Researcher: The target is a type II toxin-antitoxin system VapC family toxin from Sphaerotilaceae: MNVLTLDASAAAAWLLPDEASDAADLLYQQVLGQQTRLQAPGLWSWEVGNLLRMAARRGRLSDADCTQAIAQLGRAQVQLEGPPDEARMQTTLTLARQAVLTYYDASYLEQALRTGTGLATKDSALRQAALRAGVPCIPL

The starting antibody Fv, numbered sequentially along each chain, is: VH: EVQLVESGGGLIQPGGSLRLSCAASGLTDPYYIDSWVRQAPGKGLEWVSVIIGEDRTYYADSVKGRFTISRDNSKNTLYLQMNSLRAEDTAVYYCARRSLVDDSWGQGTLVTVSS VL: DIQMTQSPSSLSASVGDRVTITCQASQDIDTALNWYQQKPGKAPKLLIYDATSLETGVPSRFSGSGSGTDFTFTISSLQPEDIATYYCQQFFTFPYTFGQGTRLEIK

Every structure and binding outcome here is computed, not measured.

Would changing VH isoleucine 33 to methionine, VL aspartate 30 to isoleucine and VL alanine 32 to serine hurt binding? The original residues respectively touch target Gly134, form a salt bridge with Arg127 and graze Leu131.

Modeller: Yes, predicted binding weakens, and no reliable pose emerges. Losing the salt bridge may contribute, but the substitutions can't be separated.

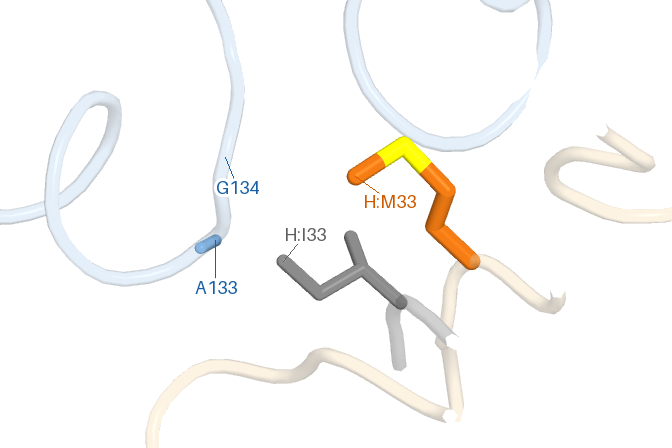
VH isoleucine 33 to methionine near target Ala133 and Gly134, with the old side chain gray, the new orange and the target blue. Each close-up shows one of several predicted models, with close polar atoms joined by dashes; the text counts only contacts that most of the models share.

Researcher: VH Asp29 in CDR-H1 hydrogen-bonds to target Gln98. Does aspartate 29 to alanine tighten or loosen the complex?

Modeller: It tightens the modelled complex and becomes the running best. Alanine only brushes Gln98, but the VH Thr28 backbone takes over the hydrogen bond, and VH Pro30 and Leu100 gain contact with target Leu95. A smaller, neutral residue may let the loop settle closer, although VL Asp50 loses its salt bridge to target Arg132.

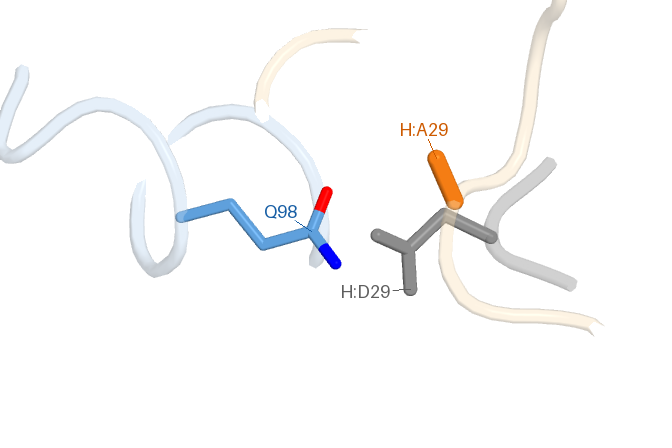
VH aspartate 29 to alanine beside target Gln98.

Researcher: Consider VH serine 99 to proline in CDR-H3, where serine skims target Arg132 and Ala133. Does it raise, lower or preserve binding?

Modeller: It lowers predicted binding sharply, leaving no dependable pose. Proline's rigid backbone may distort the loop.

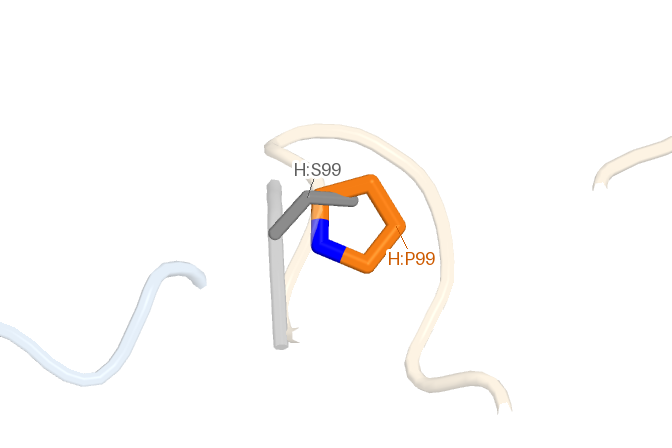
VH serine 99 to proline, with no target residue close enough to draw.

Researcher: Tell me whether VH tyrosine 58 to threonine, VH arginine 98 to aspartate and VL phenylalanine 92 to isoleucine together affect binding. The arginine hydrogen-bonds to target Arg132's backbone, the tyrosine grazes Gly116, and the phenylalanine grazes Pro136 and Pro139.

Modeller: They seem to: predicted binding falls steeply, and the placement is uncertain. Aspartate can't donate arginine's hydrogen bond, which is one possible cause.

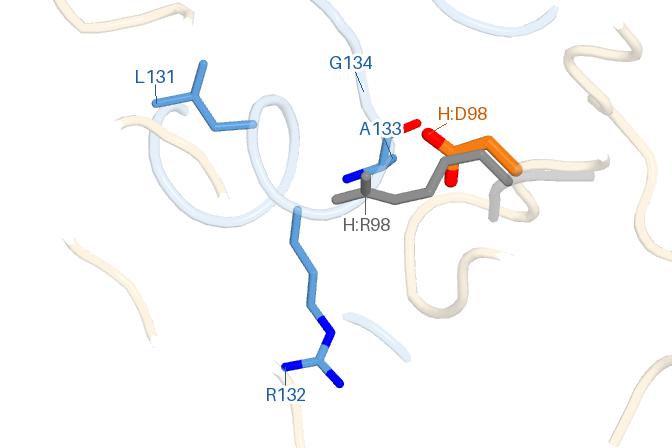
VH arginine 98 to aspartate, laid onto the earlier pose beside target Leu131 to Gly134.

Researcher: Would VH arginine 98 to aspartate hurt alongside VH isoleucine 52 to leucine and VL tyrosine 49 to leucine? The latter positions touch target Gly116 and Arg132, respectively.

Modeller: Yes, predicted binding is much weaker, again without a trustworthy pose. Suspicion falls on the shared substitution, though it never appears alone.

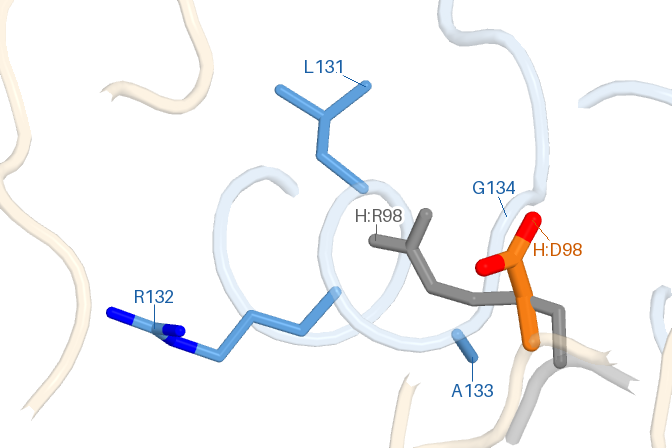
VH arginine 98 to aspartate near target Leu131 to Gly134.

Researcher: Do VH proline 30 to asparagine, tyrosine 31 to lysine and leucine 100 to tyrosine tighten or loosen the complex? All three originals touch target Leu95. VH Tyr31 also hydrogen-bonds to target Glu110, and VH Leu100 lies against target Ala99, Ala129 and Ala133.

Modeller: They loosen the modelled complex greatly, and no pose is convincing. More polar side chains probably suit this largely nonpolar patch poorly.

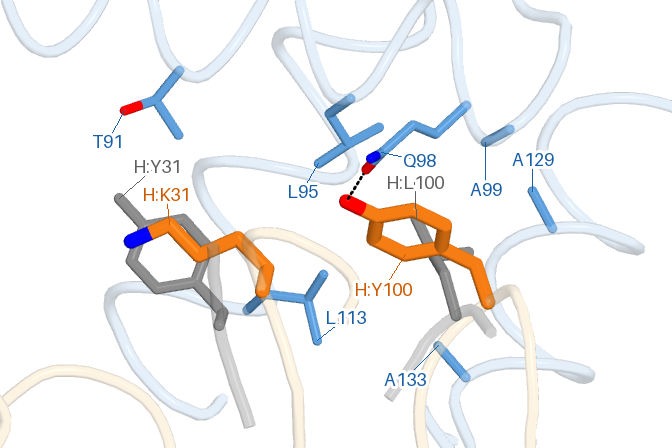
VH leucine 100 to tyrosine and tyrosine 31 to lysine near target Leu95, Ala99, Leu113 and Ala133.

Researcher: Consider VH valine 101 to leucine, where valine rests against target Gln98. What happens to binding?

Modeller: Predicted binding rises, making this the running best. Leucine keeps that contact and adds a backbone hydrogen bond to target Arg132, while VH Leu100 leaves target Leu95. The longer side chain may reseat CDR-H3 favorably.

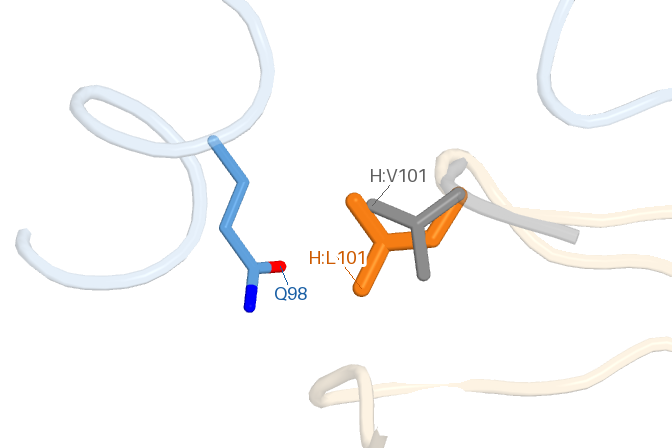
VH valine 101 to leucine beside target Gln98.

Researcher: VH Leu100 now touches target Gln98, Ala99, Ala129, Arg132 and Ala133. Tell me whether leucine 100 to proline affects binding.

Modeller: It seems to: predicted binding weakens. Proline retains only Ala99 and Ala133, probably filling the space less well, even though VH Arg98 gains contact with target Ala133.

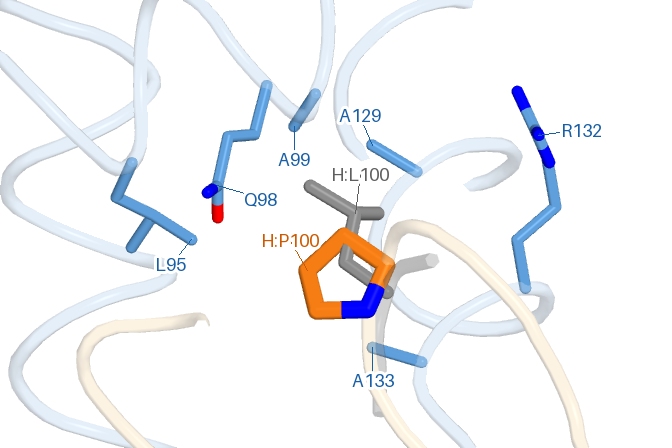
VH leucine 100 to proline among target Gln98, Ala99, Ala129, Arg132 and Ala133.

Researcher: VH Ile52 in CDR-H2 sits against target Gly116. Would isoleucine 52 to alanine hurt the grip?

Modeller: No, predicted binding holds about steady, and the running best stays. Alanine still reaches Gly116, so the extra bulk appears dispensable.

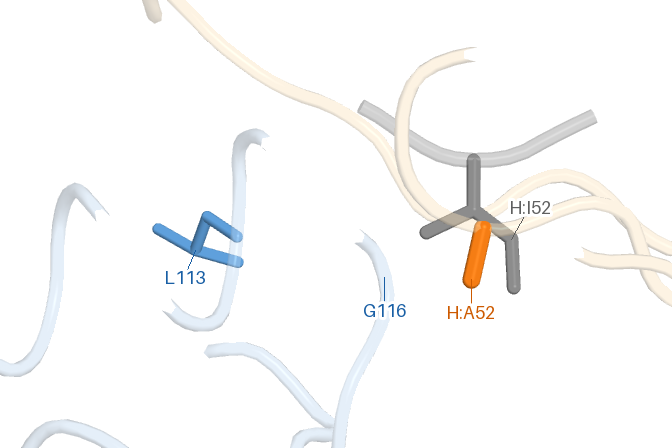
VH isoleucine 52 to alanine near target Leu113 and Gly116.

Researcher: VH Tyr31 contacts target Thr91, Leu113 and Arg114 and hydrogen-bonds to Glu110. Does tyrosine 31 to tryptophan tighten or loosen the complex?

Modeller: It loosens the modelled complex considerably. Tryptophan keeps only Leu113 and Arg114. A larger ring apparently can't replace the hydroxyl reaching Glu110.

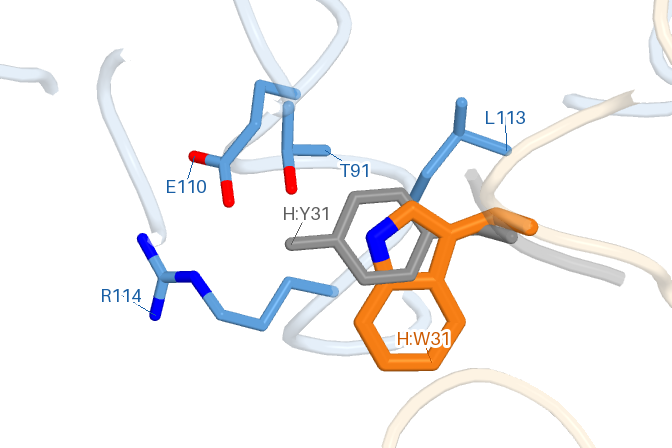
VH tyrosine 31 to tryptophan near target Thr91, Glu110, Leu113 and Arg114.

Researcher: Consider VH tyrosine 31 to valine at that site. Does it raise, lower or preserve binding?

Modeller: It lowers predicted binding greatly. Valine touches only target Leu113, presumably being too short for the rest.

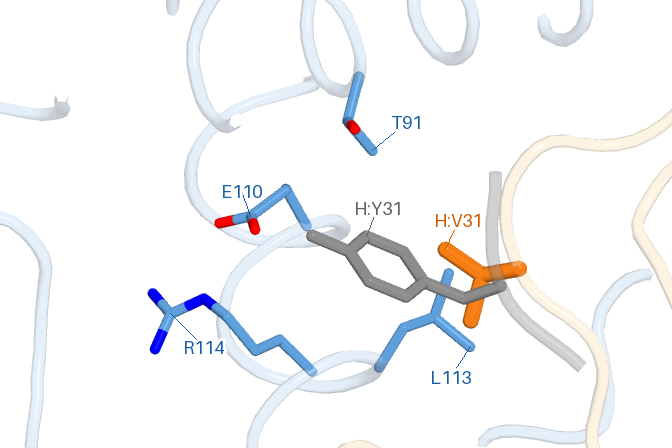
VH tyrosine 31 to valine near target Thr91, Glu110, Leu113 and Arg114.

Researcher: Tell me whether VH isoleucine 33 to glutamine, VH serine 99 to glutamate and VL tyrosine 49 to asparagine affect binding. The isoleucine touches target Gly134, the serine skims Arg132 and Ala133, and the tyrosine covers Leu131 and Arg132.

Modeller: They seem to: predicted binding is far weaker, and the pose shifts. The glutamine hydrogen-bonds to target Arg132's backbone, but the glutamate finds no stable partner and the asparagine hardly reaches Arg132. VH Pro30 and Tyr31 also lose packing, so the new polar contacts apparently don't compensate.

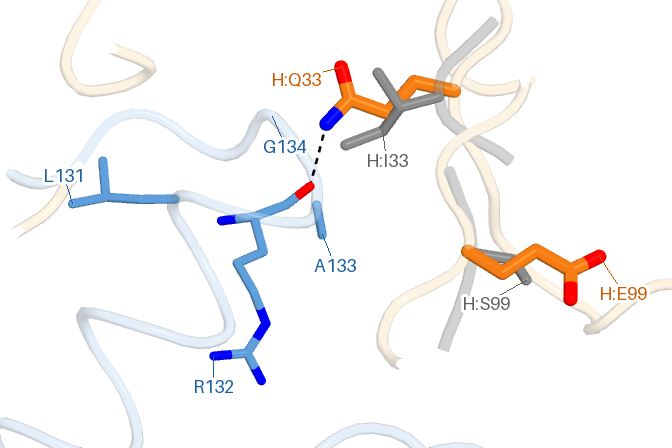
VH isoleucine 33 to glutamine and serine 99 to glutamate near target Leu131 to Gly134, with the old binder laid onto the new pose.

Researcher: Would VH tyrosine 31 to lysine alone hurt, given tyrosine's bond to target Glu110?

Modeller: Yes, predicted binding drops steeply, with no reliable pose. Lysine could pair with glutamate in principle, but charge seems no substitute for the ring and hydroxyl.

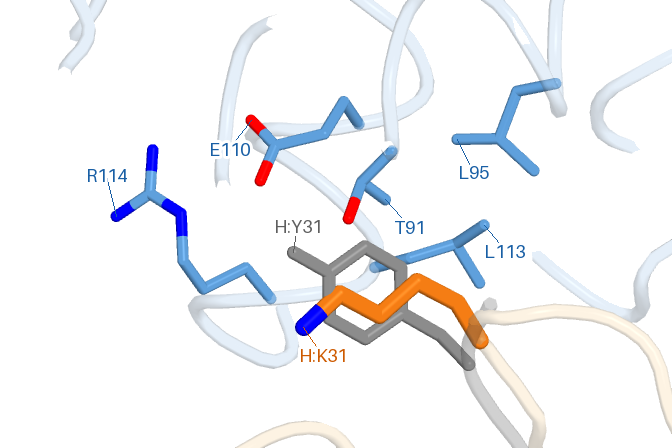
VH tyrosine 31 to lysine near target Thr91, Leu95, Glu110, Leu113 and Arg114.

Researcher: VL Asp50 in CDR-L2 now forms a salt bridge with target Arg127 and touches Leu131. Does aspartate 50 to glutamate tighten or loosen things?

Modeller: It loosens the modelled complex. Glutamate keeps Leu131 but loses the salt bridge, suggesting that length matters as well as charge.

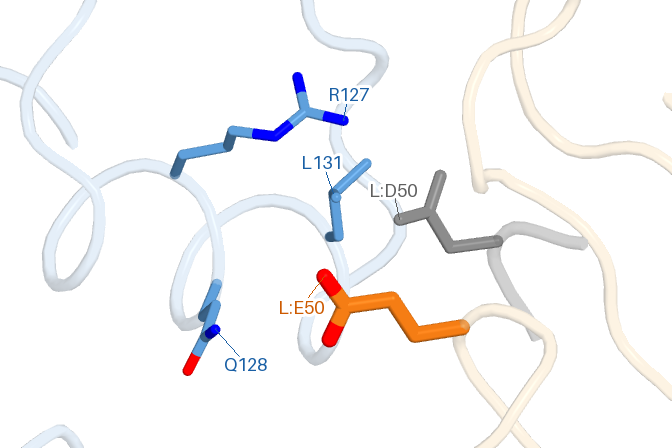
VL aspartate 50 to glutamate near target Arg127, Gln128 and Leu131.

Researcher: Consider VH tyrosine 31 to alanine, VH leucine 100 to threonine and VL aspartate 50 to glutamate, at the positions facing target Glu110, Ala133 and Arg127. How does binding fare?

Modeller: Predicted binding is much lower, and the pose is unresolved. Each position is sensitive alone, so all three may contribute.

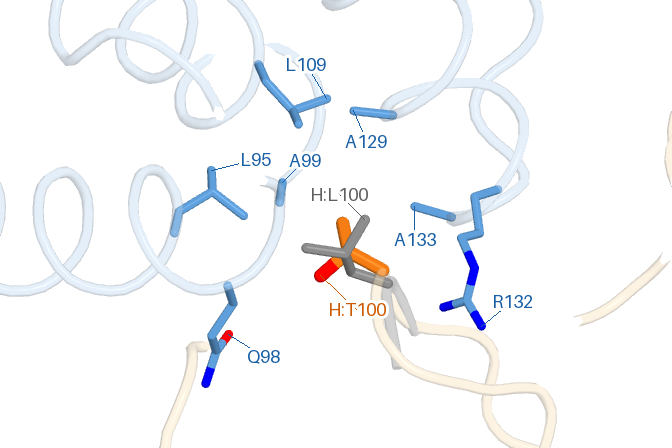
VH leucine 100 to threonine near target Leu95, Ala99, Ala129 and Ala133.

Researcher: Tell me whether VH tyrosine 31 to threonine, still offering target Glu110 a hydroxyl, affects binding.

Modeller: It seems to: predicted binding weakens greatly, without a credible pose. That hydroxyl probably sits too near the backbone to reach.

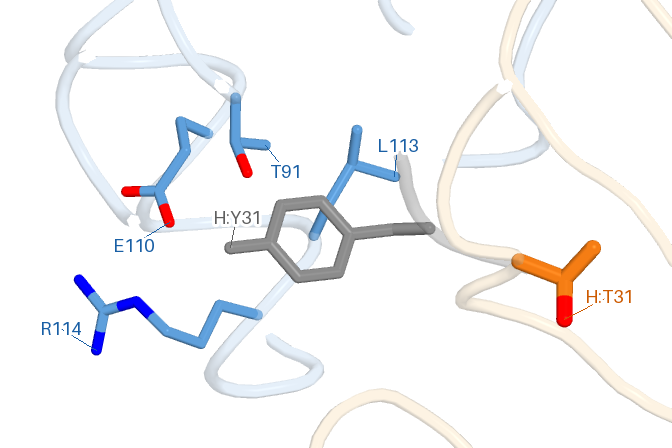
VH tyrosine 31 to threonine near target Thr91, Glu110, Leu113 and Arg114.

Researcher: Would VH isoleucine 52 to alanine hurt when combined with VL proline 95 to threonine and tyrosine 96 to arginine, both in CDR-L3? The isoleucine touches target Gly116, the proline has no steady contact, and the tyrosine grazes target Gly134.

Modeller: No, predicted binding improves greatly, giving a new running best. VL Arg96 hydrogen-bonds to target Gly134's backbone, VL Thr95 makes no lasting contact, and VH Ala52 keeps target Gly116. VH Ile33 gains target Val135, and VL Phe94 gains target Gly116. Since the alanine alone changed little, the VL pair probably drives the gain, though neither is isolated.

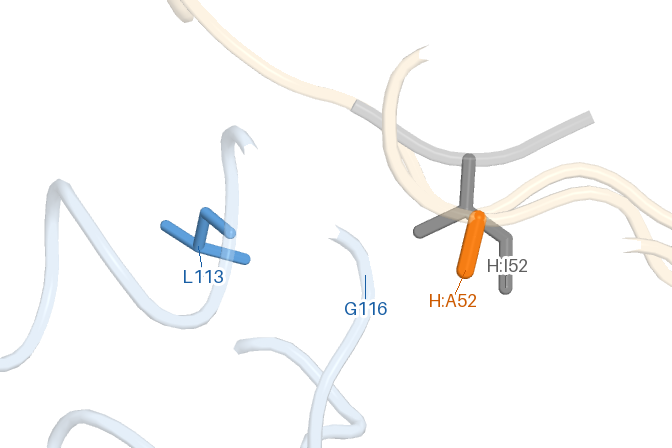
VH isoleucine 52 to alanine near target Leu113 and Gly116.

Researcher: Which design is best overall, and what does this target want?

Modeller: That last design, whose confidently modelled interface is predicted to bind far better than the start. It carries VH Ala29, Ala52 and Leu101 with VL Thr95 and Arg96: VH: EVQLVESGGGLIQPGGSLRLSCAASGLTAPYYIDSWVRQAPGKGLEWVSVIAGEDRTYYADSVKGRFTISRDNSKNTLYLQMNSLRAEDTAVYYCARRSLLDDSWGQGTLVTVSS VL: DIQMTQSPSSLSASVGDRVTITCQASQDIDTALNWYQQKPGKAPKLLIYDATSLETGVPSRFSGSGSGTDFTFTISSLQPEDIATYYCQQFFTFTRTFGQGTRLEIK

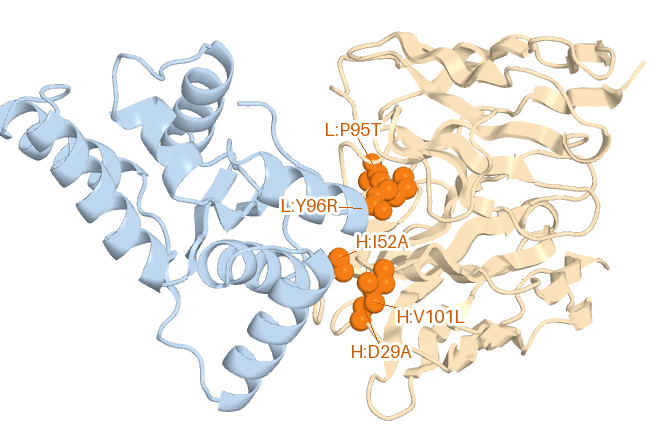
The final complex, with the target pale blue, the binder pale orange and changed side chains as orange spheres.

Modeller: The predictions favor tyrosine at VH 31, its ring against target Leu113 and Arg114 and its hydroxyl reaching Glu110. They favor leucine at VH 100 against the target's alanines and at VH 101 beside target Gln98, a small neutral residue at VH 29, and aspartate over glutamate at VL 50. VH 52 tolerates alanine. On evidence from combined substitutions only, arginines at VH 98 and VL 96 suit the backbone of target Arg132 and Gly134. The predictions argue against replacing VH Tyr31, putting proline at VH 99 or 100, and making several packing residues polar at once.